Researcher: What is the target, and which part of it matters here?

Modeller: It is trafficking protein particle complex subunit 2-like protein from Pancrustacea, possibly a single domain of it. The site combines strands near the N-terminus with adjoining loops and helices. Every structure and outcome we discuss is a computed prediction, not a laboratory measurement.

Researcher: The target sequence is: MVVCIAVVGKDNSPQFIWVANPELELQFHYKIHTSLDIIEEKLCNTGSSEVKKLYLGLLHSTEEYKIYGYATNTKIKLIIIVRTSNVALRDSDVHSMFKKLHKSYVDVVSNPFYIPGDPLVSK

The binder, a nanobody, starts as: QVQLQESGGGLVQPGGSLRLSCAASGFNIDNMIMSWVRQAPGEGREWVSRIMFQIDLIWYADSVKGRFTIARDNVKNTLYLLMDSLKSDDTAVYYCARSDGWYGGRLSRYYWGQGTQVTVSS

In silico complex, binder last:
Amino acid sequence: MVVCIAVVGKDNSPQFIWVANPELELQFHYKIHTSLDIIEEKLCNTGSSEVKKLYLGLLHSTEEYKIYGYATNTKIKLIIIVRTSNVALRDSDVHSMFKKLHKSYVDVVSNPFYIPGDPLVSK
Amino acid sequence: QVQLQESGGGLVQPGGSLRLSCAASGFNIDNMIMSWVRQAPGEGREWVSRIMFQIDLIWYADSVKGRFTIARDNVKNTLYLLMDSLKSDDTAVYYCARSDGWYGGRLSRYYWGQGTQVTVSS
Repeated sequence: MVVCIAVVGKDNSPQFIWVANPELELQFHYKIHTSLDIIEEKLCNTGSSEVKKLYLGLLHSTEEYKIYGYATNTKIKLIIIVRTSNVALRDSDVHSMFKKLHKSYVDVVSNPFYIPGDPLVSK
Repeated sequence: QVQLQESGGGLVQPGGSLRLSCAASGFNIDNMIMSWVRQAPGEGREWVSRIMFQIDLIWYADSVKGRFTIARDNVKNTLYLLMDSLKSDDTAVYYCARSDGWYGGRLSRYYWGQGTQVTVSS
């Protein structure tokens, strides 16, 4: 089960945060922040492969959560957090979710009426 | 203009079932975060279920997990809440909600329906 999605701008400013259980929003804001450090570390270490490395895969795993990352060539970062107990969710499923999320982001920000902080899924 | 209209509430016995509907106009529900929220008499609002249809993300509150199902009909642009094994604790006004997002220095904008009453009693 996916419990959190984030889209974060080039300057690490949040563009969109979805938390499945709204009462846990602060907890997941913290997890997003710490995940950004891991993403930036991976981007520094793999810069020559950026076209092939949009999907960063599993960034971090705890007893409760697995955190996955994705970074665009424009340095927008996407994060998906799932429960560790969700054994039915495969890596390819997470990759597919990132592709859909990235497409939704691009569609929204290409709209001249887009306002920062608006939902990324509709205009 | 954005509109949400709930229907399908009513009086039902414990153990019974209901299907709530939320007809949406002015936007496509597949492109939004959609939610069901309920408010029992004298209580605050409680999140029941949320969905982001584009990537099939679904969440249920623990109090309804296994009994309620969120669904939609794209042709009718209608969100559903299928409620089974209803209990007296499920008595509430049920609202459909659309979320526009919540970050970037602005308050999240929510669009709410008028609500539909569900009463579970013998």

Numbering runs sequentially along each chain, with no antibody scheme. Each mutant is compared with the parent sequence, meaning the best design so far. What do I51A and Q54K in CDR2 do?

Modeller: The predicted effect is strongly positive, and both are carried forward. The starting nanobody cannot be placed reliably on the target, whereas this mutant can. Yet the smaller A51 makes no consistent contact, and the positively charged K54 only grazes target S104, so their contacts do not explain the gain.

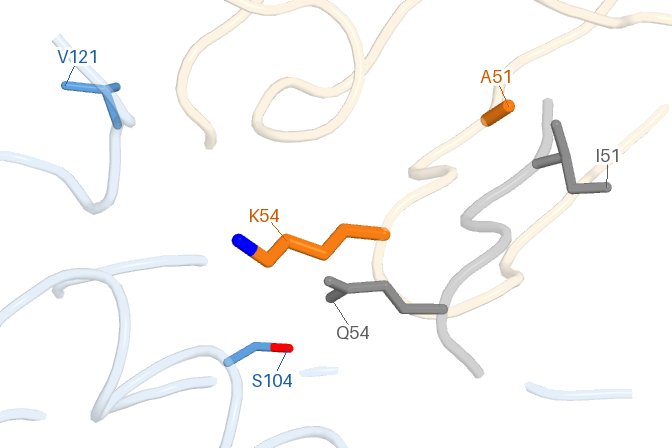
I51A and Q54K are shown near target S104 and V121, with old side chains gray, new ones orange and target residues blue. Dashes in these pictures mark polar contacts in a single prediction; a bond that most other predictions lack is treated as absent in the text.

Researcher: What about M52Y in CDR2 with G101P in CDR3?

Modeller: This pair has a positive predicted effect and joins the parent sequence. M52 rested against target F16, and Y52 reaches both F16 and W18. G101 only brushed target I17, while P101 forms a backbone hydrogen bond with it and lies against F16. The nanobody repositions, bringing its W102 onto target Q15, F16 and Y105 and giving up some contacts, including a salt bridge from its R50 to target E25. Tyrosine plausibly suits the aromatic patch, and proline may stiffen the loop beside the strand, but neither can take sole credit.

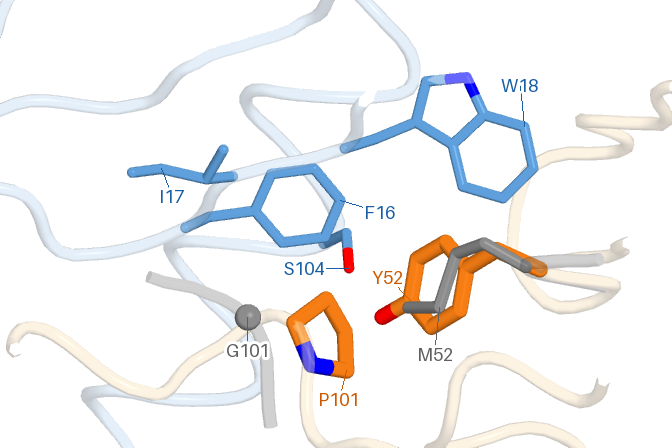
M52Y and G101P are shown with target F16, I17, W18 and S104.

Researcher: And R50P with W59M, both in CDR2?

Modeller: Strongly negative is the prediction, so the parent sequence stays. R50 lay against target W18 and P22 and hydrogen-bonded to the backbone of V19 and A20, while W59 covered the target loop from A20 to P22. The mutant has no dependable placement. Proline cannot donate those hydrogen bonds and methionine lacks tryptophan's broad face, so either could contribute.

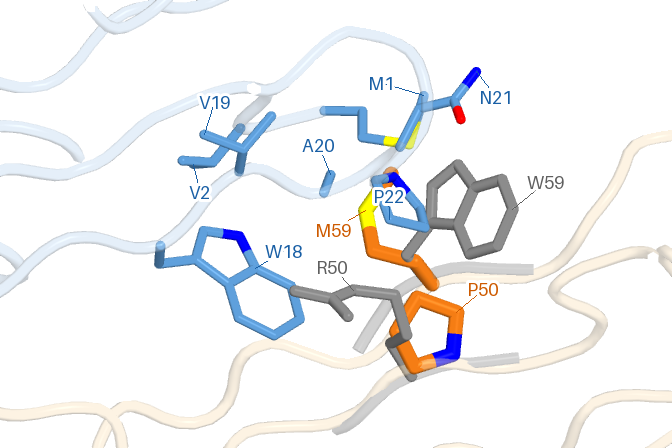
R50P and W59M are overlaid on the parent's pose, beside target W18 through P22.

Researcher: How do L57V in CDR2 and Y103H in CDR3 fare?

Modeller: Their predicted effect is about neutral, and neither is kept. L57 contacted target I5 and W18; V57 retains both and adds V2, while binder I55 picks up target I5 and L101. Binder residue 103 just skims target Q15 with either ring. A slightly smaller hydrophobic side chain seems tolerated at 57, though extra contacts bring no clear benefit.

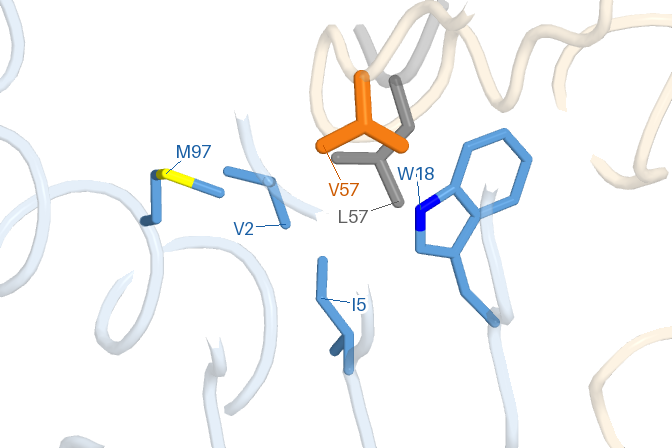
L57V is shown among target V2, I5, W18 and M97.

Researcher: Suppose the mutation is L57K, together with R109K in CDR3?

Modeller: Then the predicted effect is strongly negative, and both are dropped. K57 touches target V2, I5 and W18, just as valine did, and binder R50 regains its salt bridge to target E25. Binder residue 109 has no lasting contact before or after. The likeliest cost is placing a charge in a hydrophobic patch: the same neighbours can suit one side chain and not another.

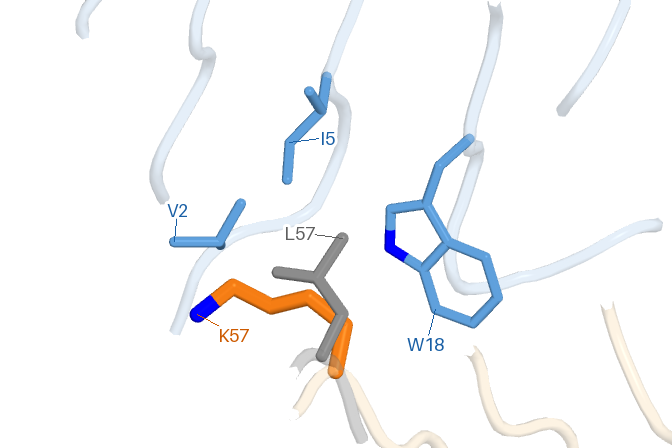
L57K is shown against target V2, I5 and W18.

Researcher: What happens with P101I and W102S in CDR3?

Modeller: The predicted effect is negative, leaving the parent sequence in place. I101 still meets target F16 but lacks proline's backbone bond to I17. W102 spanned target Q15, F16, Y105 and V108, whereas the small, polar serine holds no steady contact. The pose moves, and binder I33 comes onto F16, apparently too little to make up for those losses.

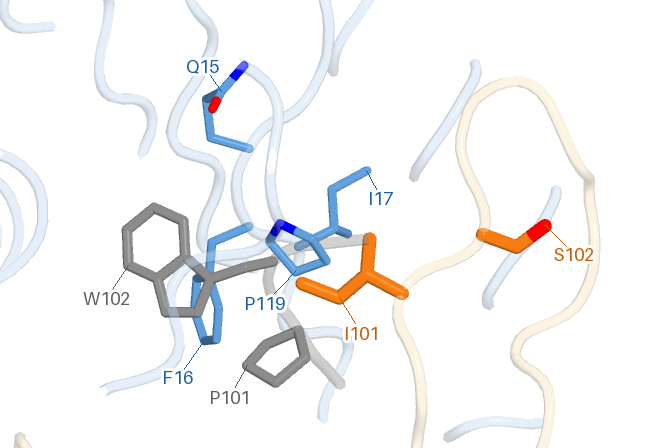
P101I and W102S appear with target Q15, F16, I17 and P119, with the parent overlaid on the new pose.

Researcher: How about F27T in CDR1 with R50L?

Modeller: That mutant has a strongly negative predicted effect and is set aside. No reliable pose emerges. Since F27 had no stable target contact, suspicion falls on R50L: leucine offers hydrophobic bulk but cannot replace arginine's hydrogen bonds to target V19 and A20. An effect of F27T on the nanobody's own structure remains possible.

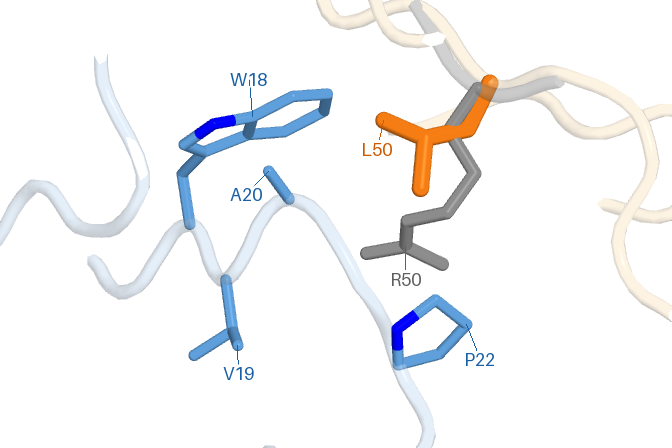
R50L is overlaid on the parent's pose, near target W18, V19, A20 and P22.

Researcher: What do W59Y and P101L give?

Modeller: A large negative predicted effect, so neither stays. Of the target's A20, N21 and P22, the smaller Y59 keeps only A20. The new leucine touches target F16 and L120 but lacks the I17 hydrogen bond. In the altered pose, binder R50 loses its bond to target A20, and W102 leaves target Y105 and V108. New contacts, including a hydrogen bond from Y52 to target S104, do not appear to compensate.

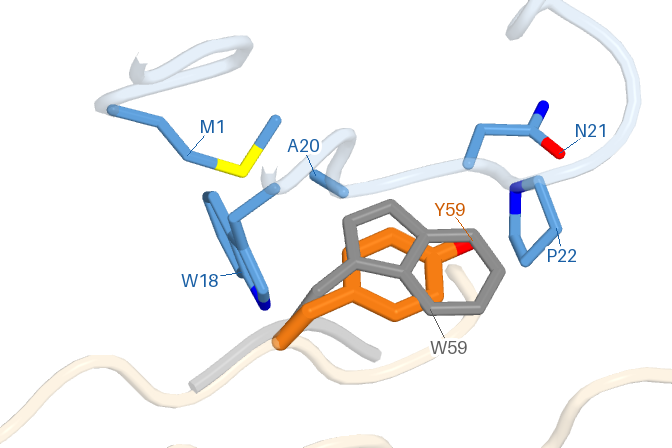
W59Y is shown beside target W18, A20, N21 and P22.

Researcher: And R50Y combined with W102I?

Modeller: The effect is predicted to be strongly negative, and the parent sequence stands. This mutant cannot be positioned with confidence. Tyrosine probably cannot reproduce arginine's bonds to the target backbone, and isoleucine offers much less surface than tryptophan to target F16, Y105 and V108. Their shares cannot be separated.

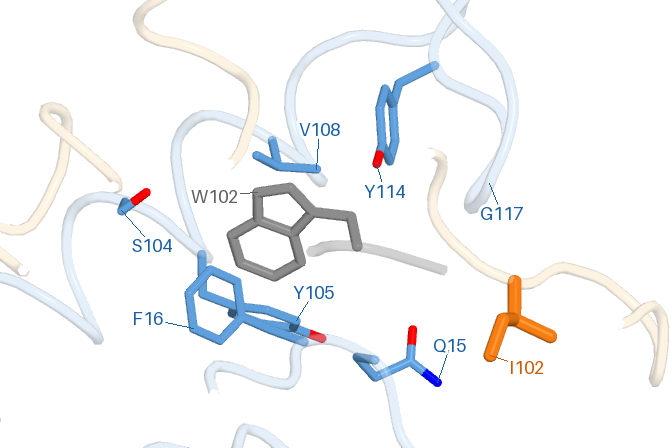
W102I is overlaid on the parent's pose, with target Q15, F16, Y105 and V108.

Researcher: What of M32Y in CDR1 and I55L in CDR2?

Modeller: Here the predicted effect is positive, and both enter the parent sequence. M32 touched target P119, while Y32 has no persistent partner. Binder residue 55 sits against target K100 as either isoleucine or leucine, which differ only in branching. These contacts leave the improvement unexplained.

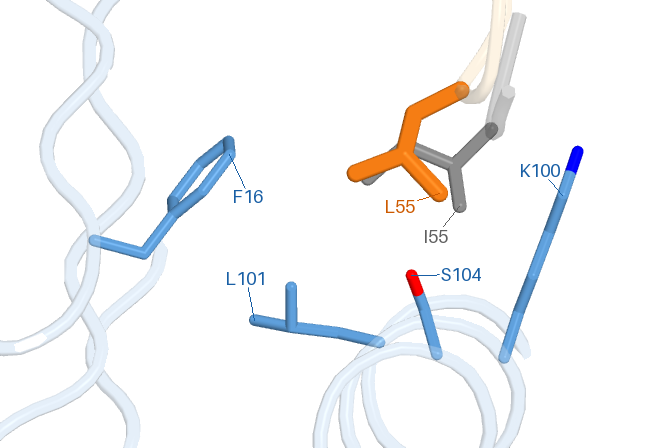
I55L is shown with target F16, K100, L101 and S104.

Researcher: How does L57Y with P101V compare?

Modeller: Its predicted effect is strongly negative, and it is not retained. In the current parent, L57 meets target V2, I5 and W18; the bulkier Y57 misses V2. V101 touches target F16 and P119 without the I17 backbone bond. As the nanobody shifts, its W102 comes off target F16, Y105 and V108. Mutants with isoleucine, leucine or valine at 101 all lack that bond, suggesting that proline supplies loop geometry as well as hydrophobic surface.

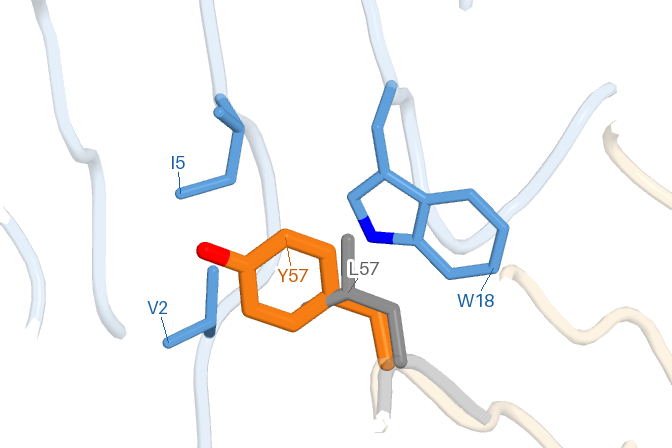
L57Y is shown next to target V2, I5 and W18.

Researcher: What follows from Y52F and L55F in CDR2?

Modeller: Together they have a negative predicted effect, so Y52 and L55 remain. Without the hydroxyl, F52 keeps target F16 but loses W18. F55 extends beyond target K100 to L101 and S104, and the pose changes. A larger ring against that helix may displace the binder, or the hydroxyl may help seat residue 52.

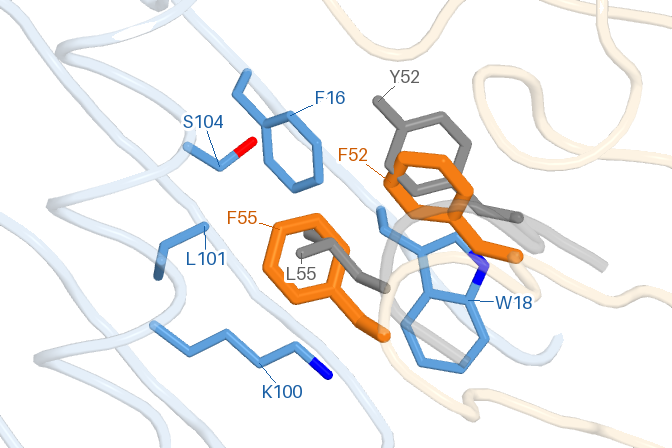
Y52F and L55F are shown with target F16, W18, K100, L101 and S104.

Researcher: And Y52W alongside W102F?

Modeller: The predicted effect is large and negative; neither is adopted. W52 keeps target F16 but trades W18 for target L101. Where W102 pressed against target F16, Y105 and V108, F102 merely brushes Q15 and F16. The binder moves, and its P101 loses the bond to target I17. Being aromatic is apparently not enough, with ring size and shape mattering at one or both positions.

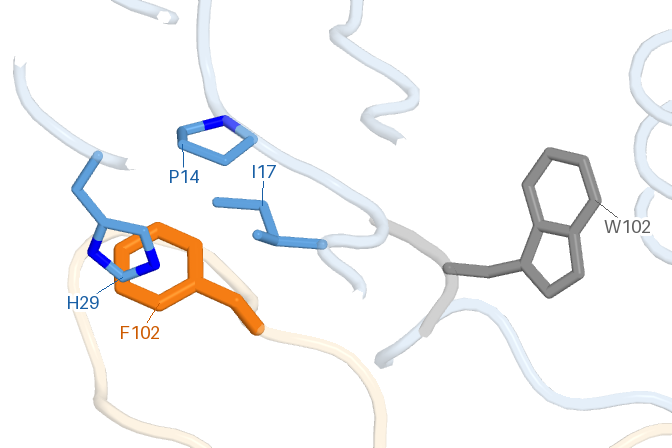
W102F appears with target P14, I17 and H29, with the parent overlaid on the new pose.

Researcher: What is predicted for L57A with W102P?

Modeller: A strongly negative effect, which leaves the parent sequence unchanged. The short A57 reaches target W18 but no longer V2 or I5. P102 meets target H29 instead of tryptophan's former partners. The rearranged complex also loses the salt bridge from binder D56 to target K100 and the bond from P101 to target I17. Both mutations remove hydrophobic bulk, and consecutive prolines may distort CDR3.

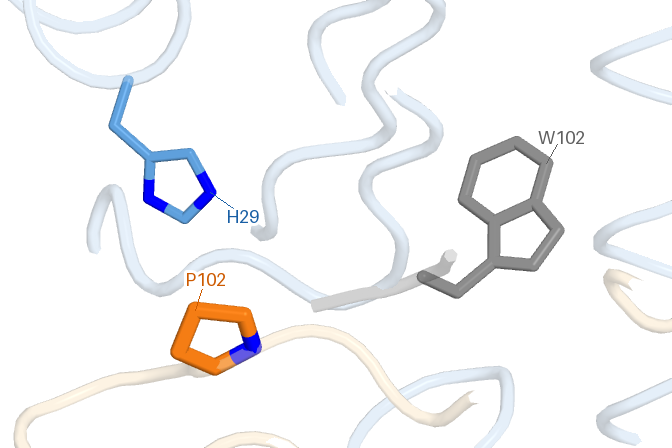
W102P appears with target H29, with the parent overlaid on the new pose.

Researcher: How about R50E and L57M?

Modeller: For this pair the predicted effect is strongly negative, and both are discarded. There is no trustworthy pose from which to read new contacts. Glutamate reverses the charge at 50 and cannot donate arginine's hydrogen bonds to target V19 and A20. Methionine keeps the hydrophobic character suited to target V2, I5 and W18, so R50E is the likelier cause, though it is not isolated.

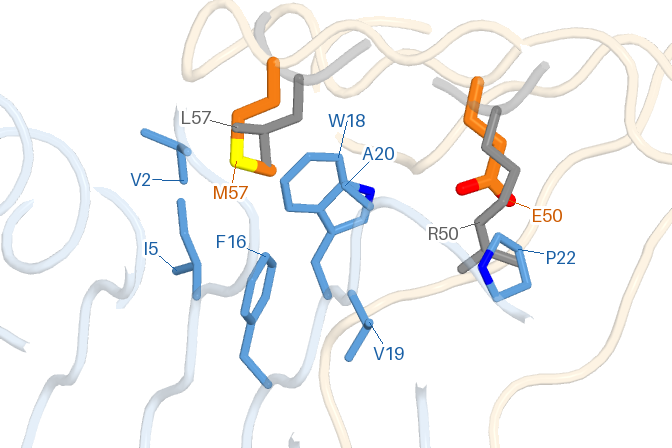
R50E and L57M are shown with target V2, I5, W18, V19, A20 and P22.

Researcher: What do L57F and W102F do together?

Modeller: They carry a strongly negative predicted effect and are not kept. The pose shifts, with F57 retaining target I5 and W18 but losing V2, and F102 retaining target F16 and V108 but losing Y105. Phenylalanine may be too bulky at 57, too small at 102, or both.

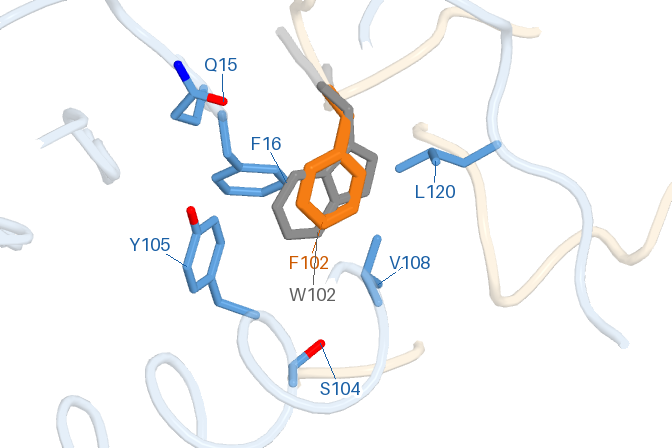
W102F is shown among target Q15, F16, Y105 and V108.

Researcher: Which design ranks best overall?

Modeller: The one carrying M32Y, I51A, M52Y, Q54K, I55L and G101P. Relative to the start, the predicted effect is strongly positive, although the modelled interface is only moderately confident.

Its sequence is: QVQLQESGGGLVQPGGSLRLSCAASGFNIDNYIMSWVRQAPGEGREWVSRAYFKLDLIWYADSVKGRFTIARDNVKNTLYLLMDSLKSDDTAVYYCARSDPWYGGRLSRYYWGQGTQVTVSS

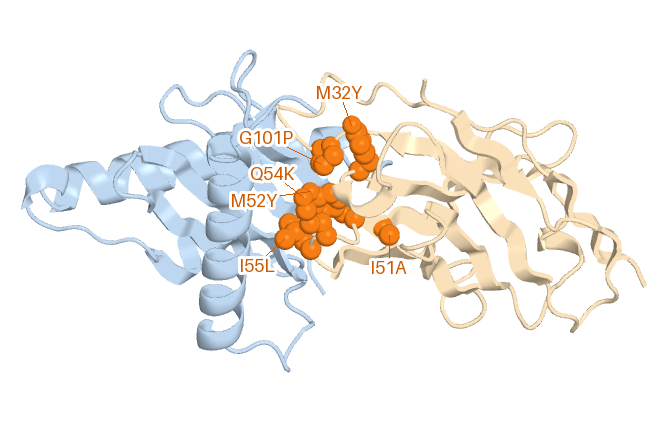
The whole final complex is shown with the target pale blue, the binder pale orange and side chains that differ from the start as orange spheres.

Researcher: So what does this target want from a binder?

Modeller: The predictions favor covering the target's F16 and W18 while hydrogen-bonding to the backbone around them. In CDR2, that means arginine at 50 to bond with target V19 and A20, tyrosine at 52 across both rings, and a medium aliphatic residue, leucine or valine, at 57 against target V2, I5 and W18. Tryptophan at 59 covers the target loop from A20 to P22, while leucine at 55 and an acidic D56 engage target K100. Binder I33 and framework W47 add contacts to target W18 and P22, respectively.

In CDR3, they favor proline at 101 and tryptophan at 102, which reaches from target F16 to the helix bearing Y105 and V108. The backbones of binder P101 and Y103 pair with target I17 and Q15.

They disfavor replacing R50, P101 or W102, putting lysine or an aromatic ring at 57, and shrinking W59. Because the mutations come in pairs, each preference is an inference, and added contacts alone are a poor guide to predicted binding.